# Designing a minibinder against a Burkholderia Imm1 family immunity protein

Target sequence: MYADDFDGENEVATLDELIEFLGRKPAFNANNFTLTFEDDGFPQLNIFSKDEIAVVYYMDAGENFVSQGRSREVAVETFYENKLGGEVKLAKSCVVAKDEAIEAAKQFFSTRKRPDVLSWDEL

Starting binder: SLREIRNLMIKVALKLLHSGFISAPVLVEINKLISQFVKGEPGAFEKLEELLDEIKGKRDDEELDEFIDIFKKLMKEFDEERKKEQ

In silico complex, binder last:
Amino acid sequence: MYADDFDGENEVATLDELIEFLGRKPAFNANNFTLTFEDDGFPQLNIFSKDEIAVVYYMDAGENFVSQGRSREVAVETFYENKLGGEVKLAKSCVVAKDEAIEAAKQFFSTRKRPDVLSWDEL
Amino acid sequence: SLREIRNLMIKVALKLLHSGFISAPVLVEINKLISQFVKGEPGAFEKLEELLDEIKGKRDDEELDEFIDIFKKLMKEFDEERKKEQ
Repeated sequence: MYADDFDGENEVATLDELIEFLGRKPAFNANNFTLTFEDDGFPQLNIFSKDEIAVVYYMDAGENFVSQGRSREVAVETFYENKLGGEVKLAKSCVVAKDEAIEAAKQFFSTRKRPDVLSWDEL
Repeated sequence: SLREIRNLMIKVALKLLHSGFISAPVLVEINKLISQFVKGEPGAFEKLEELLDEIKGKRDDEELDEFIDIFKKLMKEFDEERKKEQ
């Protein structure tokens, strides 16, 4: 599986490699992971990670989803697109625990389908 | 690399959505055209460029224009890079 982040292009062949990779925090105690199997980039799991929180996107060329968190607060959480910054303000209602994002990534690795360990909102 | 440029195109499309410049159905159209373009399907570059120009034409917004120009630059860079590999 292609596994790209703030530091560039990577590949993971095992769940242990995936878990280790998802622990990387190159800047701002954060990362942005792009997980794909196909050269066209779809289906894709995209994970914004900061501290112990995340927002997860599942993108297919036909359908797109964002993680549904538990917060009902009308507020944003700041994440980063790259190691130089590139701030992205995402709805707090989309925020999940990083451990939940890791479990979603493990399911995506194993099934190549939208993980069901998360609740999703269709974009 | 081709994978890096592809990732950047998809990120710009997602940024267009987050900034309120496109709707979710338009993001689906862009992602479908990115897939076709990356696969090398004939006419995909022109169709994607036409869609981006249509988006740009709907609003007089400098930030939108910048994102569209970045996306078009990434498309040209992708084409140039794949010619070197093939």

All structures and outcomes here are model predictions, and experiments might tell a different story.

## Step 1: N31T

Q: Binder N31, in helix 2, rests against target F42 and hydrogen-bonds to N64. What does threonine do there?

A: Predicted binding is about the same. T31 keeps the F42 contact and bonds to the backbone of target G62 instead, perhaps an even trade. The starting design remains the parent, the best design so far and the base for the next change.

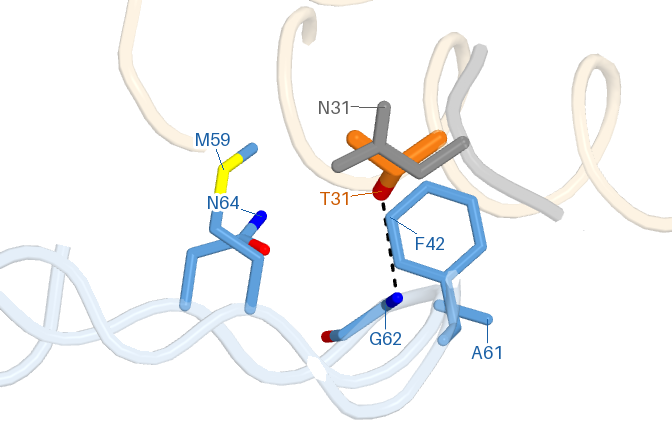
N31T near target F42, G62 and N64, with the old side chain gray, the new one orange and target residues blue. Each close-up shows one of several predicted models, with close polar atoms joined by dashes; the discussion ignores those that don't recur across predictions.

## Step 2: E4D

Q: Binder E4, in helix 1, hydrogen-bonds through its backbone to target E9, despite their like charges. Does a shorter acid matter?

A: The modelled interaction holds steady, and the parent stays. D4 touches E9 without the backbone bond, and any repulsion probably persists.

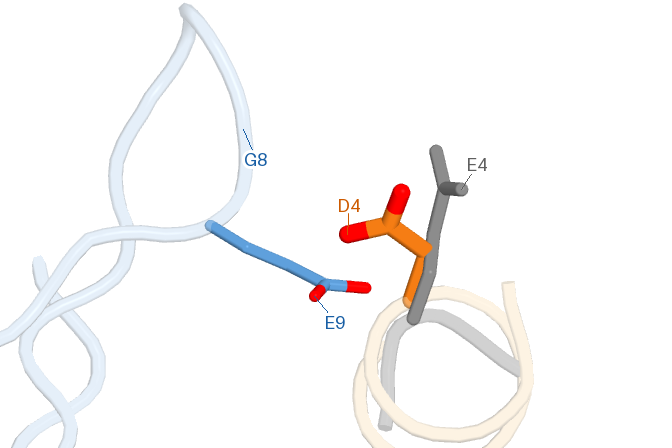
E4D beside target G8 and E9.

## Step 3: N7I/L14F

Q: In helix 1, binder N7 hydrogen-bonds to target D4, while L14 lies against target Y57 and M59. What follows from isoleucine and phenylalanine?

A: Predicted binding is far weaker, so both are dropped. I7 meets target Y2, and F14 adds N46 and F48, but binder R3 loses its salt bridge to D4. Removing a polar partner or wedging in a ring may disturb the helix's fit; the pair cannot tell us which.

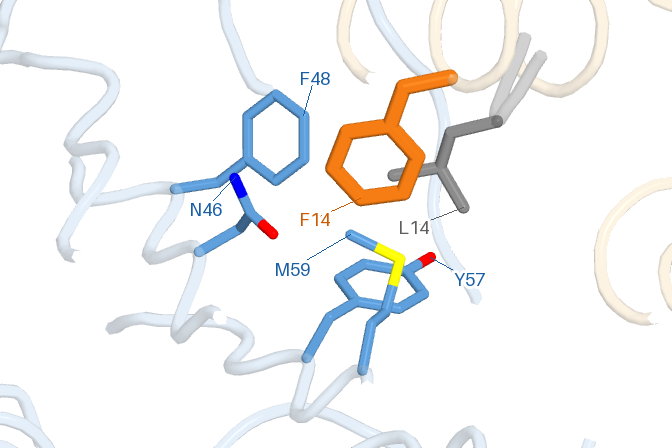
L14F among target N46, F48, Y57 and M59.

## Step 4: V28A

Q: Binder V28, in helix 2, sits against target G62. What happens when it shrinks to alanine?

A: The modelled interaction gets stronger, and V28A joins the parent. A28 still touches G62, and binder L14 now reaches target F48. Glycine has no side chain, so a small partner may let the helix settle closer to this loop.

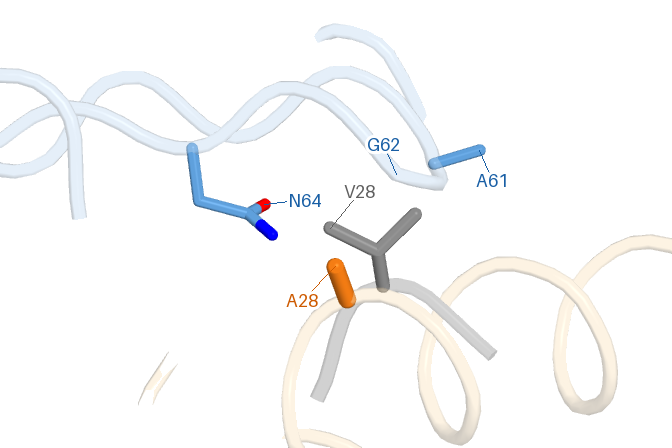
V28A facing target A61, G62 and N64.

## Step 5: E4A

Q: Binder E4 sits near target E9, bonding through its backbone. What if alanine removes the charge?

A: The prediction hardly moves, and the parent is kept. Alanine touches E9, with both the like-charge pairing and the backbone bond gone. This side chain seems to matter little.

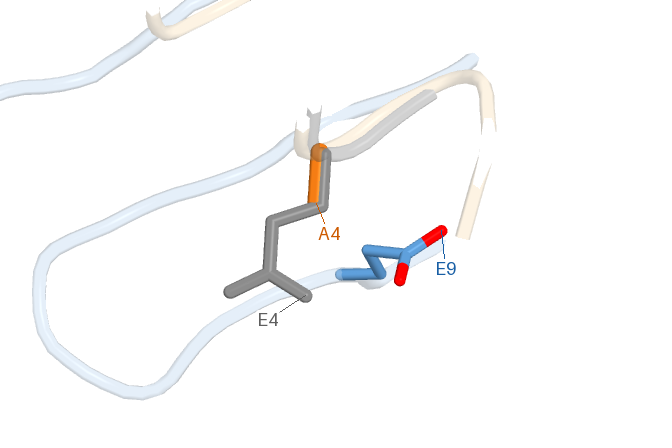
E4A next to target E9.

## Step 6: E29Q/D65I

Q: Binder E29 in helix 2 and D65 in helix 4 make no lasting contact with the target. How do neutral replacements fare?

A: They finish level with the parent in silico and are not kept. Neither Q29 nor I65 engages the target, which probably explains the tie.

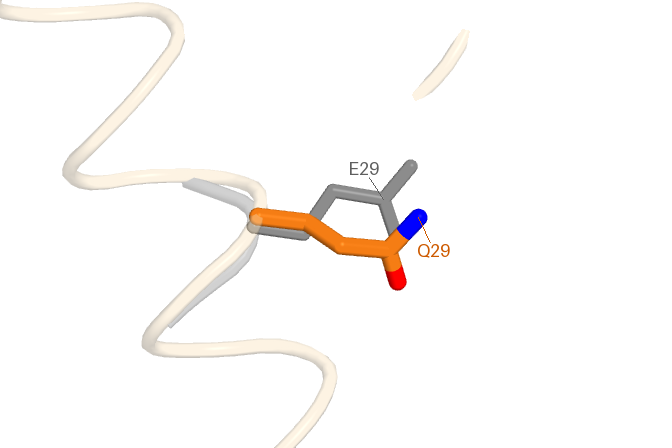
E29Q, with no target residue near enough to draw.

## Step 7: R3H/K11T

Q: In helix 1, binder R3 touches target Y2, bonds to the N10 backbone and forms salt bridges with D4, E9 and E11. Binder K11 hydrogen-bonds to target N32. What do histidine and threonine bring?

A: The design falls far behind in the prediction and is discarded. H3 keeps Y2 and bonds to target D39, while T11 touches E81 and lets go of N32. Giving up both positive charges on an acidic surface may be costly, though neither change is tested alone.

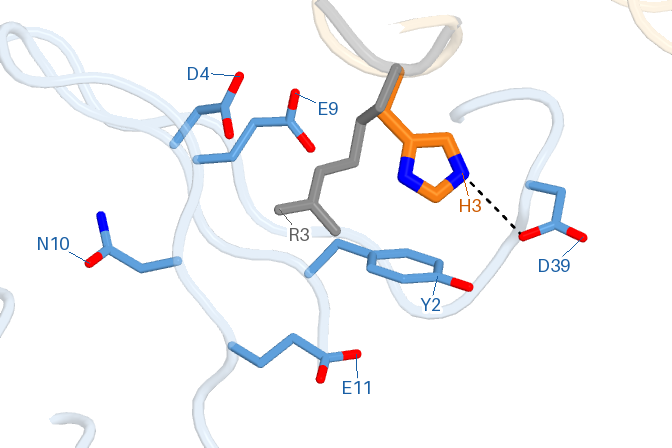
R3H near target Y2, D4, E9 and D39.

## Step 8: A28W

Q: Binder A28 contacts target G62. How does tryptophan compare?

A: It underperforms in silico, so alanine stays. For all its size, W28 only grazes the target from A61 to N64. With alanine also beating valine, the likely lesson is that this spot has little room.

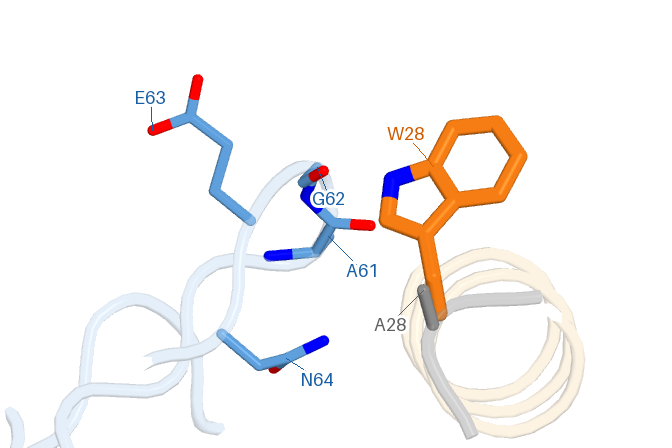
A28W beside target A61, G62, E63 and N64.

## Step 9: R6Y/K32G

Q: Binder R6, in helix 1, lies along target D39, D40 and G41 and bonds to the backbone of E38 and D39. Binder K32, in helix 2, touches target A61. What comes of tyrosine and glycine?

A: Predicted binding is weaker, and the parent stands. Y6 reproduces the arginine's contacts without its charge, while G32 merely brushes A61 and G62. Glycine may loosen the helix, or the lost charges may matter; the causes are not separated.

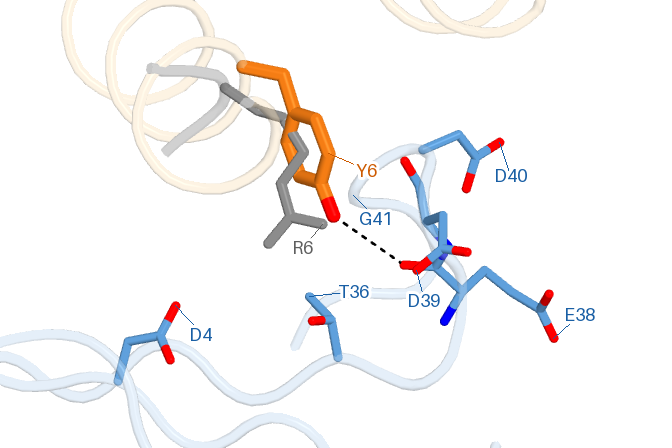
R6Y along target E38, D39, D40 and G41.

## Step 10: R3L/K39P

Q: Binder R3 pairs with target D4, E9 and E11, and K39, in helix 2, forms a salt bridge with target D40. What do leucine and proline do?

A: This variant is predicted to bind more weakly and is set aside. L3 touches target Y2, T36 and D39, P39 leaves the interface, and binder R6 loses part of its grip. Proline is a plausible culprit, since it removes a salt bridge and suits helices poorly, but it is not isolated.

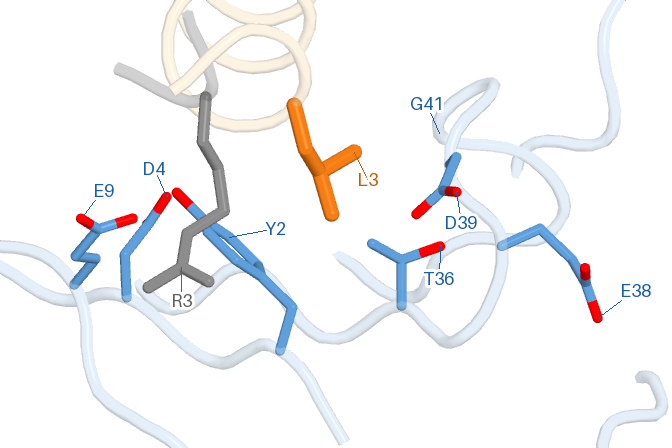
R3L near target Y2, T36 and D39.

## Step 11: R3F

Q: Binder R3 contacts target Y2 as well as the nearby acids. What happens with phenylalanine as the only change?

A: Predicted binding is essentially unchanged, and R3 is retained. F3 leans on target Y2 and D39, while binder K11 picks up a salt bridge to D4. The arginine thus looks replaceable, which shifts suspicion toward K11T and K39P in steps 7 and 10.

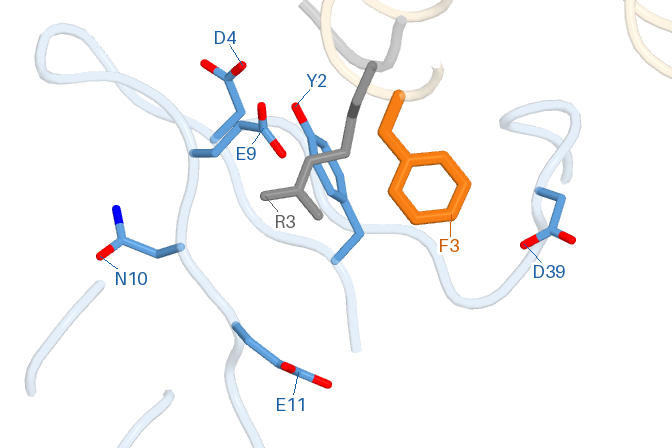
R3F near target Y2, D4, E9 and D39.

## Step 12: L17V/N31Q

Q: Binder L17, in helix 1, skims target L123, while N31 touches target F42 and A61 and bonds to N64. What if the first gets shorter and the second longer?

A: The result is a tie in silico, so the parent stays. V17 loses contact, while Q31 keeps asparagine's partners and adds a bond to the target G62 backbone. As in step 1, position 31 seems to accept different polar side chains.

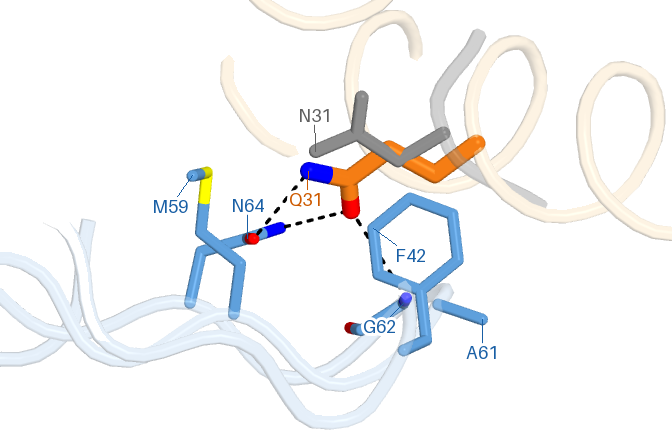
N31Q among target F42, A61, G62 and N64.

## Step 13: S35Y

Q: Binder S35, in helix 2, hydrogen-bonds to target D40 and touches F42. How does a hydroxyl on an aromatic ring compare?

A: The modelled interaction gets weaker, and serine stays. Y35 spreads across D40, F42 and A61 without the hydrogen bond, and binder I34 loses F42. The rigid ring may crowd this part of the interface.

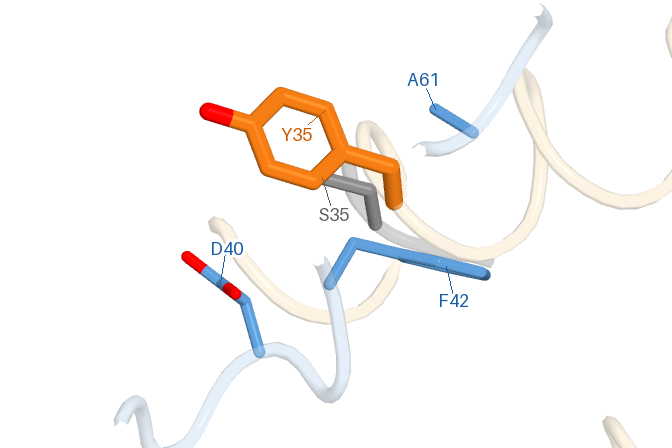
S35Y against target D40, F42 and A61.

## Step 14: L27M

Q: Binder L27, in helix 2, makes only glancing contact with target N64 and L123. What does flexible methionine offer?

A: It comes out even in the prediction and is not adopted. M27 settles against N64, but this nonpolar touch on a polar residue apparently adds little.

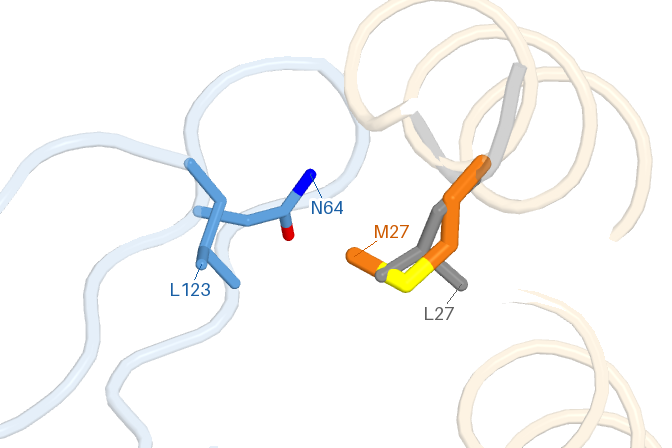
L27M near target N64 and L123.

## Step 15: L14R/K15R

Q: Binder L14 nestles against target F48, Y57 and M59. Its neighbor K15 forms a salt bridge with target E81 and bonds to the E87 backbone. What is the effect of arginine at both?

A: The pair comes out behind in the prediction and is dropped. R14 keeps leucine's partners, bonds to target N46 and takes over E81, while R15 only skirts E87 and V88. Placing charge in a hydrophobic patch may be costly, as may losing the lysine's bonds.

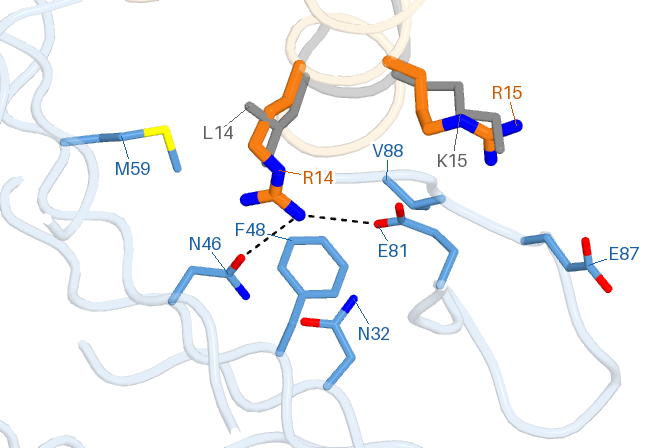
L14R/K15R near target N46, F48, M59, E81 and E87.

## Step 16: R3K/R6L

Q: Binder R3 engages target Y2, D4, E9 and E11, and R6 grips the target loop from E38 to G41. How do lysine and leucine perform?

A: The modelled interaction is much as before, and the parent continues. K3 touches Y2 and pairs with D39, while L6 contacts just D40. Binder N7 bonds to target Q44 instead of D4. Such rearrangements may compensate, and the backbone bonds made by R6 appear dispensable.

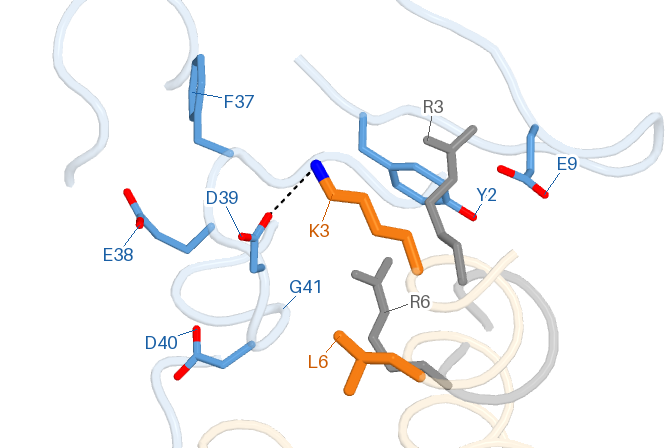
R3K/R6L near target Y2, E9, D39 and D40.

## Step 17: H18I/A24G

Q: Binder H18, in helix 1, touches target F48, Y57, V88 and L90, and hydrogen-bonds to Y57. Binder A24, in helix 2, touches target L123. What results from isoleucine and glycine?

A: This design outperforms the parent in silico, and both changes are carried forward. I18 contacts only V88 and L90, G24 hardly reaches L123, and binder R6 regains a bond to target T36. Isoleucine may suit those aliphatic partners better than polar histidine, or glycine may allow a closer approach. Neither can take the credit alone.

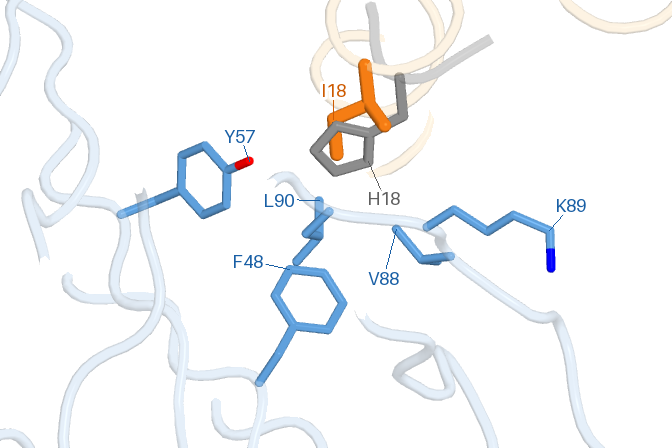
H18I near target F48, Y57, V88 and L90.

## Step 18: R3M/I34A

Q: Binder R3 touches target Y2 and forms salt bridges with D4 and E9, while I34, in helix 2, rests on target F42. What happens with methionine and alanine?

A: Predicted binding shows no real shift, so the parent is kept. M3 holds only Y2, and A34 loses F42. Binder K11 moves from target N32 to a salt bridge with D4, possibly standing in for the arginine as in step 11.

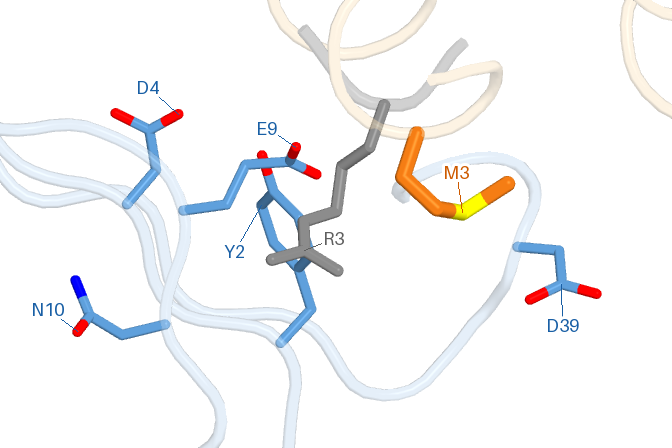
R3M near target Y2, D4 and E9.

## Step 19: R6V/S35K

Q: Binder R6 bonds to target T36 and the backbone of E38 and D39, while S35 touches target F42 and bonds to D40. What do valine and lysine make of this loop?

A: They match the parent in silico and are not kept. V6 touches only D40, and K35 lies against D40 and F42 without the hydrogen bond. Flexible lysine may fit where tyrosine struggles, and its charge may offset the lost arginine.

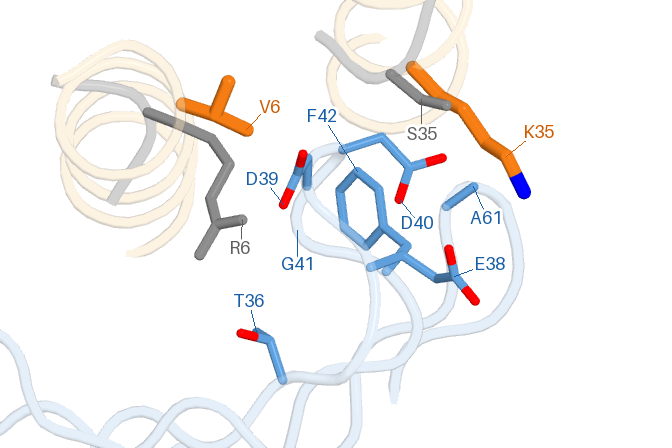
R6V/S35K near target T36, D39, D40 and F42.

## The final design

The best design comes from step 17 and carries H18I/A24G/V28A. It is predicted to bind far more tightly than the starting binder, with a confidently modelled interface.

Final binder: SLREIRNLMIKVALKLLISGFISGPVLAEINKLISQFVKGEPGAFEKLEELLDEIKGKRDDEELDEFIDIFKKLMKEFDEERKKEQ

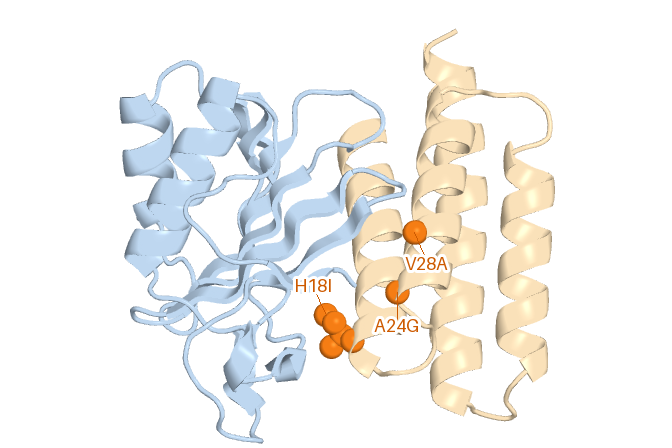
The final complex, with the target pale blue, the binder pale orange and the changed side chains as orange spheres.

## What the target wants

The predictions favor nonpolar side chains from helix 1 on the target's hydrophobic patches: binder I10 against F42 and M59, L14 against Y57 and M59, and I18 against V88 and L90. The support for I18 is shared with G24. On helix 2, they favor a small residue at position 28, facing target G62, while position 31 accepts asparagine, threonine or glutamine.

Polar contacts surround these patches: binder N7 with target D4, K11 with N32, K15 with E81, and S35 and K39 with D40. These look worth keeping, although the evidence for most comes from paired changes. Binder R3 and R6 are richly connected, yet each can be replaced without predicted loss, and position 4 is also tolerant.

The predictions argue against large rings at binder positions 28 and 35. More tentatively, they discourage phenylalanine or arginine at 14, threonine at 11, glycine at 32 and proline at 39. In these models, a side chain's fit seems to count for more than how many residues it touches.